The starting design was a 115-residue nanobody directed against an ACT domain-containing protein from a Micrarchaeota archaeon. It sat against a target helix and the loop and strand that follow, using all its complementarity-determining regions (CDRs) and part of its framework. All structures and outcomes described here were computed, and no affinity was measured.

Target sequence: MDKVRKEKELVVVSENKVGVLHEISYRLSKAGINIDSIFAYVSDWEAVFRLVTTDHDTARRELIKIPYIKSIDSKEIVVIRMEDKPGSLANLMERLRRLNVDIETTYIIYRDGKYTDVALQPSEISADALLNLLKNNLK

Starting nanobody sequence: EVQLVESGGGLVQTGDSLRLSCAASGSTIDKDPVAWFRQAPGKQRELVARVDGDGDISYADFAKVRFTISRDTAKQTVYLQMSSLRPEDTAVYYCAVMGDERTYWGQGTQVTVSS

The predicted pose of the binder on its target:
């Protein structure tokens, strides 16, 4: 049975400049915080970083001290652990489609050849609602 | 629900001082980071100053000497004291409260510095 859980994600928006990711990683390193997953992209004039870390609250407190950070928001996401096989993601996406769940953001945060953990951020419903839907429809 | 209303902007001359105020409702500004940002015509919104939840203050380089951020938790108000104003400080100034789940923004107050 796949495990479904809530996690917290930091959404960090900064000026788009050289060295932002280095500063983020350096500060987290000094605080003893591992980055479990990072997804970074540029939108308009800004750099956006989505982080799952081993200590969400401390990470937020450390990163807000960086002067060129424009916002740093905590988001709840759902993580589902599934078998690391061809077709597992497709099966998950088909279940979400049948449940009429629209996903805003998805990415893989962990793979080890046995299991893969996939992060899901729903667009219209809360993370709690998605968690309950997935728990009630796991088979 | 957090609502923010900036005030204190206006037209001033080079060298003048100006104090911006941001009235916050529906939140506590004693715990959440609070900040001032500005946006000049044709430019990106940029940080001016921020007080984080630990009380540490960050300033943009252009603001380090001339501007001071402060807060009065009893009045739920954030201030930006600006001195030695220059024409390049002309911008819309925005107050922000950086709550855990989202950052809240005010509608802004215009500061215009004439030469």
């Amino acid at each position: 049975m796949d495990k479904v859980r809530k996690e917290k994600e930091l959404v960090v928006v900064s000026e788009n400049k050289v060295g932002v990711l280095h500063e983020i990683s350096y500060r987290l390193s000094k605080a003893g915080i591992n980055i479990d997953s990072i997804f970074a992209y540029v939108s308009d004039w800004e750099a956006v970083f989505r982080l799952v870390t081993t200590d969400h609250d401390t990470a937020r407190r450390e990163l807000i001290k960086i002067p060129y950070i424009k916002s740093i928001d905590s988001k709840e996401i759902v993580v589902i652990r599934m078998e690391d096989k061809p077709g597992s993601l497709a099966n998950l996406m088909e279940r979400l489609r049948r449940l009429n769940v629209d996903i805003e953001t998805t990415y893989i945060i962990y793979r080890d050849g046995k299991y893969t953990d996939v992060a899901l951020q729903p667009s219209e419903i809360s993370a709690d609602a998605l968690l309950n839907l997935l728990k009630n429809n796991l088979k | 629900e957090v609502q923010l209303v900036e005030s204190g902007g206006g037209l001033v001359q080079t060298g003048d001082s100006l104090r911006l105020s941001c009235a916050a409702s529906g939140s506590t500004i004693d715990k959440d980071p609070v900040a001032w940002f500005r946006q000049a015509p044709g430019k990106q919104r940029e940080l001016v100053a921020r007080v984080d939840g630990d009380g540490d203050i960050s300033y943009a380089d252009f603001a380090k000497v001339r501007f001071t951020i402060s807060r009065d938790t009893a009045k739920q108000t954030v201030y930006l004291q600006m001195s030695s104003l220059r024409p390049e400080d002309t911008a819309v100034y925005y107050c922000a409260v950086m709550g855990d789940e989202r950052t809240y923004w005010g509608q802004g107050t215009q500061v215009t510095v004439s030469s």

Residues are numbered sequentially along each chain, without an antibody numbering scheme. In CDR2, R50 hydrogen-bonded to the backbone of target I64, I66 and I69, while D52, D54 and D56 formed salt bridges with target K65. CDR3 ran between target R60 and the strand around S74, with its M98 resting on target I64 and S71. P33 in CDR1 also met target I64, and framework residues F37, Q44 and L47 lay against target K70, W45 and P67, respectively. Each trial mutated the binder and was compared with the running best, initially this design.

With D54→E in CDR2, predicted binding to the target was comparable. D54 had paired with target K65, whereas the longer glutamate only grazed R61 and K65, and binder D52 and D56 lost their salt bridges to K65 as well. The acidic cluster therefore seemed to tolerate disturbance. The mutation was not kept.

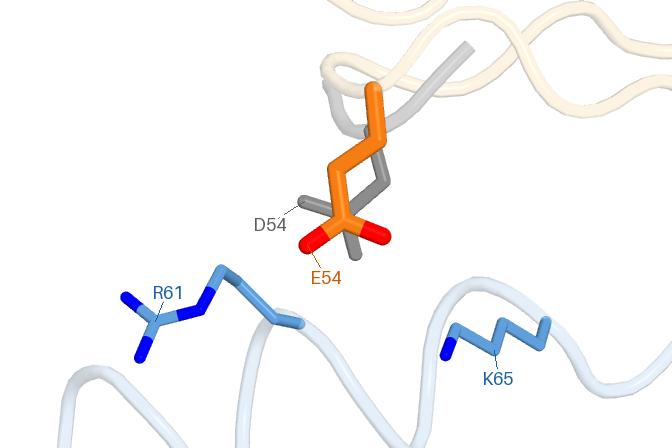
D54→E beside target R61 and K65, with the old side chain in gray, the new one in orange and target residues in blue. Here and below, any dashes link polar atoms that lie close in one sampled model; the text counts only contacts that most of the models share.

M98→L in CDR3 was expected to lower affinity sharply. Methionine had lain across target I64 and S71 while its backbone hydrogen-bonded to R60, but the leucine variant could not be placed reliably. Leucine is similarly hydrophobic, so its shorter, branched shape may have fitted this surface poorly.

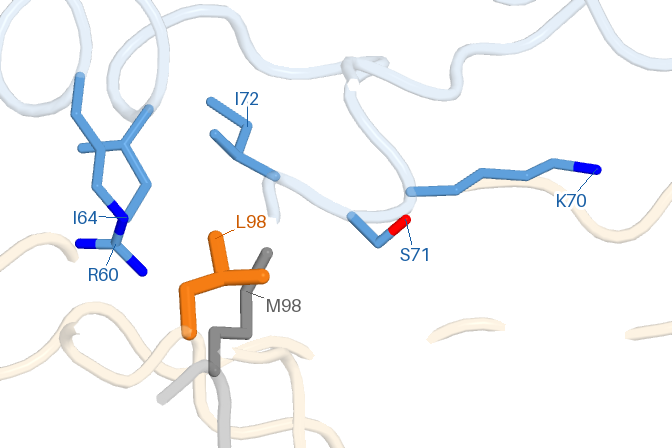
M98→L with target R60, I64, K70, S71 and I72.

When D52→E was introduced into CDR2, modelled binding was greatly weakened. Aspartate had both touched target I64 and paired with K65, and no dependable binding pose emerged with glutamate. Because the charge was unchanged, the extra methylene was the likely problem at a position so close to the helix.

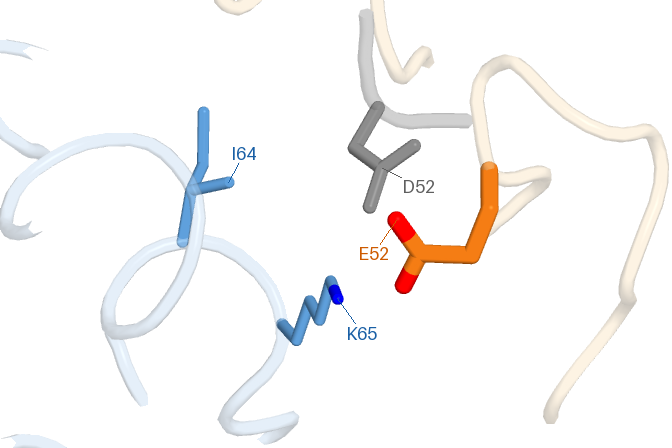
D52→E with target I64 and K65.

With E101→I in CDR3, binding was likely to be much poorer. E101 had hydrogen-bonded through its backbone to target K75, and the variant's position on the target was uncertain. A backbone contact does not explain this loss, although a β-branched side chain might have altered the loop's conformation.

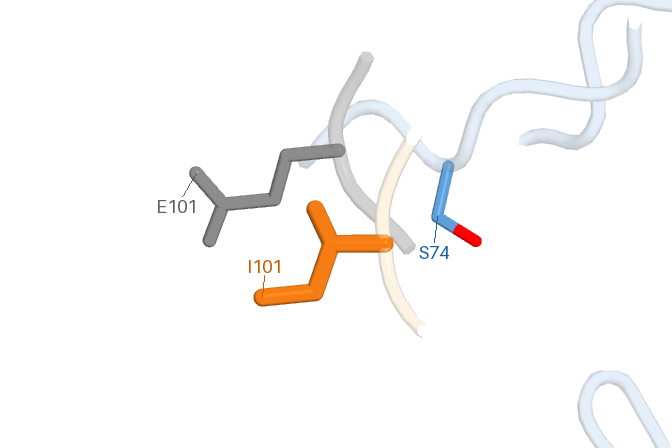
E101→I near target S74.

D100→S in CDR3 was expected to leave affinity about intact. Serine gave up the salt bridge to target R60 but preserved the main-chain hydrogen bond with S74, suggesting that the charge contributed little. The starting design remained the running best.

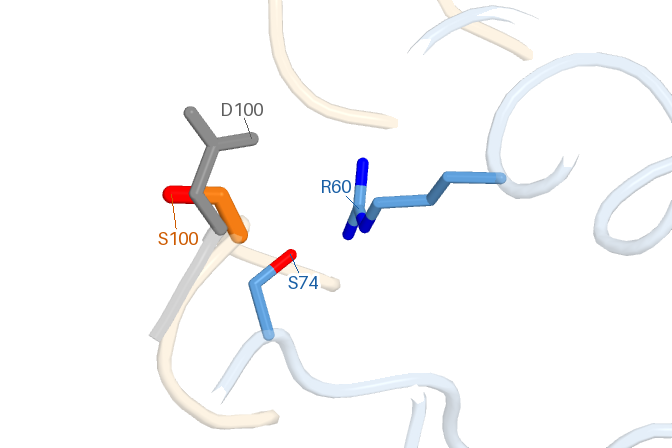
D100→S with target R60 and S74.

When S58→T was introduced into CDR2, predicted binding improved. Serine had hydrogen-bonded to the backbone of target K65, whereas threonine nestled against P67. Its added methyl group plausibly suited the nonpolar proline ring, outweighing the loss of that bond and of the contact between binder Q44 and target W45. This variant became the running best.

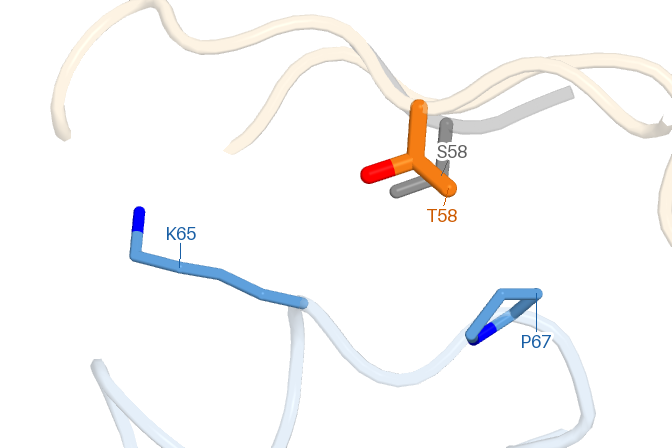
S58→T with target K65 and P67.

With G99→Q in CDR3, predicted binding was far poorer. The glycine backbone had hydrogen-bonded to target R60, and the variant yielded no trustworthy complex. The loop may have needed a backbone conformation that glycine adopts readily, or lacked room for a side chain.

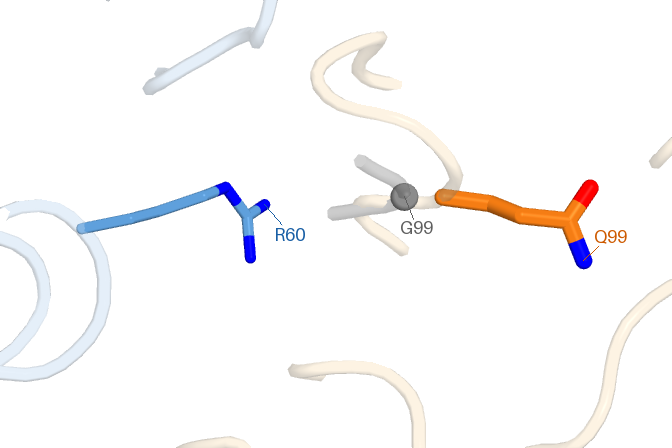
G99→Q near target R60, with the variant laid onto the earlier design's pose.

D54→S was expected to have little effect on affinity. Serine made no persistent target contact, and the salt bridges from binder positions 52, 54 and 56 to target K65 all disappeared. Binder Q44 regained target W45, while binder E46 approached the like-charged target E15. Although these shifts may have offset one another, the charge pairing with K65 again appeared dispensable. D54 was retained.

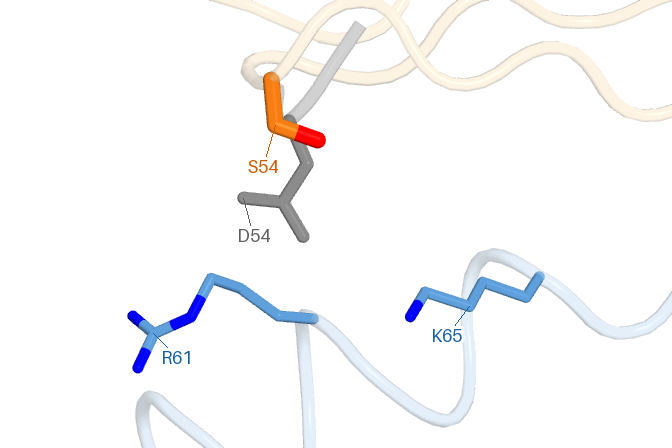
D54→S with target R61 and K65.

When T58→Y was introduced, modelled binding was severely weakened. Threonine had fitted against target P67, but with tyrosine the binder found no convincing placement. Space beside the proline probably allowed an added methyl group but not an aromatic ring.

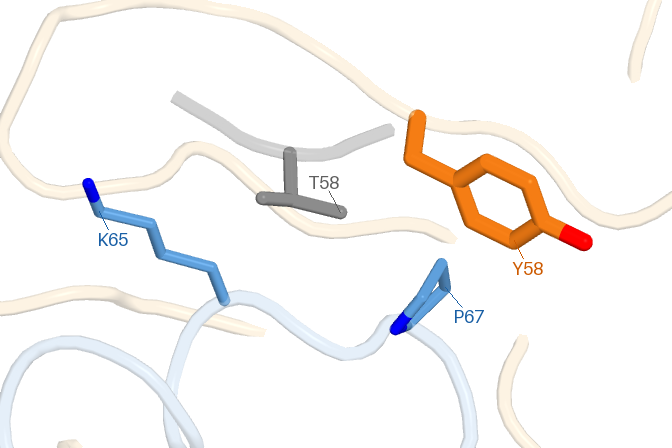
T58→Y with target K65 and P67.

With D54→E, now made alongside T58, predicted binding was again comparable. This time glutamate preserved the salt bridge to target K65, while binder D52 lost its own. The acidic residues may have been competing for the same lysine, and the running best was unchanged.

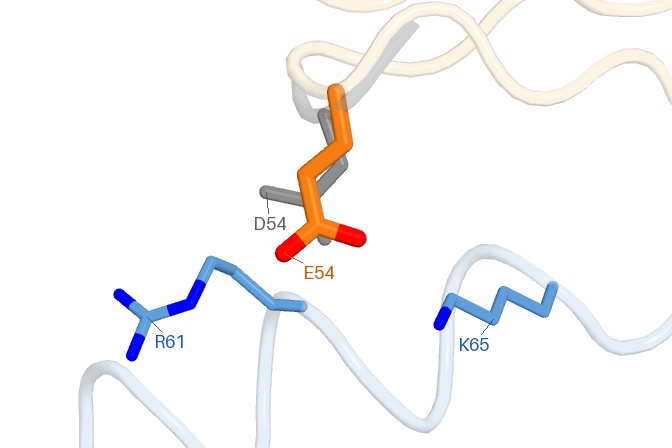
D54→E in the T58 design, with target R61 and K65.

M98→Y was expected to raise affinity. Tyrosine preserved methionine's contacts with target R60, I64 and S71 and added a hydrogen bond to the backbone of K70. Along CDR3, the main-chain bond to target S74 passed from D100 to E101, and T103 gained a hydrogen bond to the backbone of target I72. Binder Q44 returned to target W45, whereas P33 left target I64 and D100 lost its salt bridge to R60. The ring probably covered the surface while delivering its hydroxyl to the strand. The mutation was carried forward with T58.

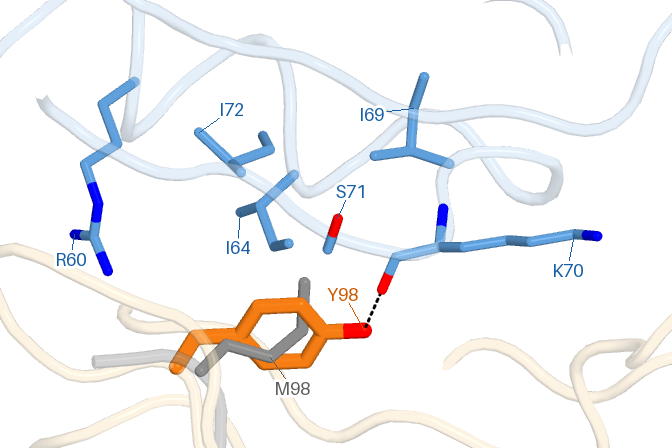
M98→Y with target R60, I64, I69, K70, S71 and I72.

When Y98→K was introduced, predicted binding fell steeply. In place of tyrosine's packing and its bond to target K70, there was no well-defined complex. Lysine has length, but its positive charge was probably unwelcome beside hydrophobic target I64 and basic R60.

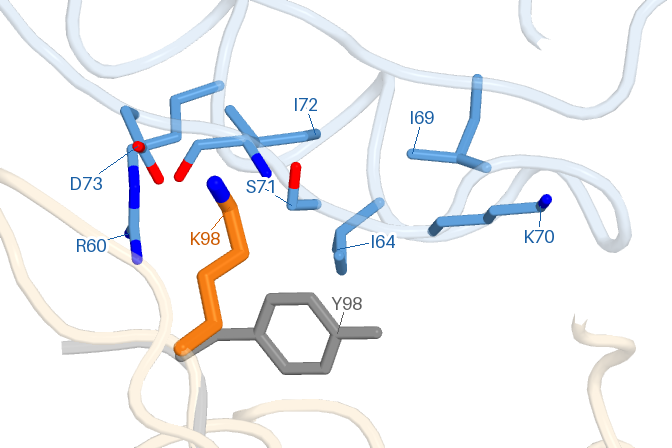
Y98→K with target R60, I64 and I69 through D73, the variant laid onto the earlier design's pose.

With R50→L in CDR2, binding was likely to be far poorer. Arginine had rested on target I64 and hydrogen-bonded to the backbone of I64, I66 and I69, and the leucine variant could not be positioned with confidence. A guanidinium group can bridge exposed carbonyls where a helix ends, a role that a hydrocarbon side chain cannot fill.

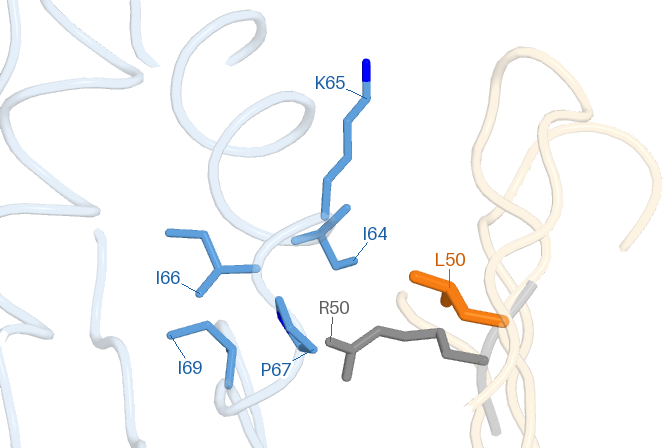
R50→L with target I64, K65, I66, P67 and I69.

Y98→L was expected to lower affinity substantially. Leucine still contacted target R60 and I64 but no longer reached S71 or K70. Binder P33 and D100 recovered their earlier contacts, while D52 lost target K65, E101 lost S74 and T103 lost I72. As with the earlier leucine variant, this suggested that position 98 needed to extend from the helix to the strand.

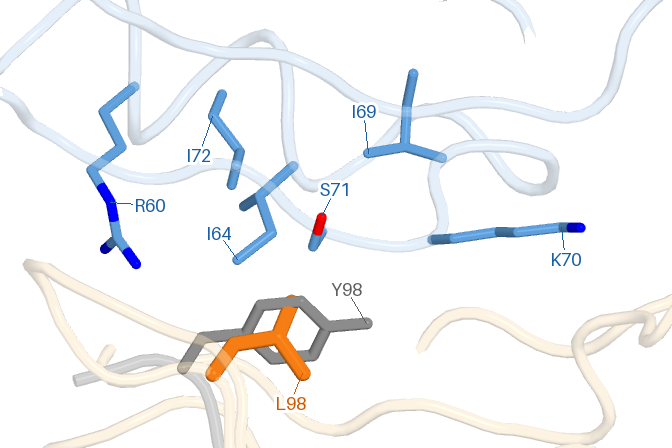
Y98→L with target R60, I64, I69, K70, S71 and I72.

When E101→Y was introduced, modelled binding was essentially unchanged. Tyrosine maintained glutamate's main-chain hydrogen bond with target S74, so an acidic side chain appeared unnecessary. This was compatible with isoleucine's branching having been the earlier problem, though the two mutations were made in different backgrounds. E101 was retained.

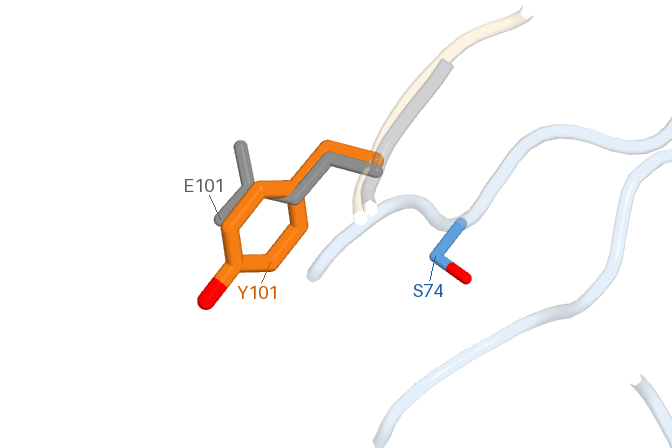
E101→Y with target S74.

The best design overall carried S58→T and M98→Y. Its predicted binding was far better than that of the starting design, although the modelled interface was only moderately certain.

Final nanobody sequence: EVQLVESGGGLVQTGDSLRLSCAASGSTIDKDPVAWFRQAPGKQRELVARVDGDGDITYADFAKVRFTISRDTAKQTVYLQMSSLRPEDTAVYYCAVYGDERTYWGQGTQVTVSS

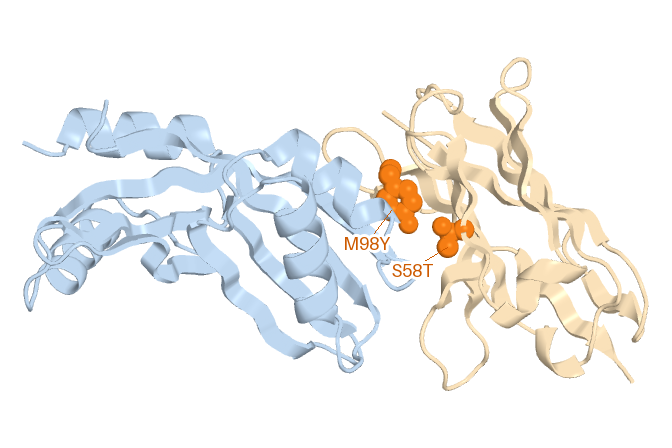
The final complex, with the target in pale blue, the binder in pale orange and the side chains that differ from the start as orange spheres.

For this target, the predictions favored a binder that covered I64 and hydrogen-bonded to the exposed backbone of the adjoining loop and strand. The key binder residues were arginine at 50 for the loop backbone, tyrosine at 98 to span target I64 and S71 and bond to K70, and a compact threonine at 58 against target P67. Short aspartate at 52 and glycine at 99 were best left in place. Positions 54 and 100 tolerated loss of their charge, and position 101 accepted glutamate or tyrosine. The predictions argued against leucine at 50, a longer acid at 52, an aromatic ring at 58, leucine or lysine at 98, glutamine at 99 and isoleucine at 101.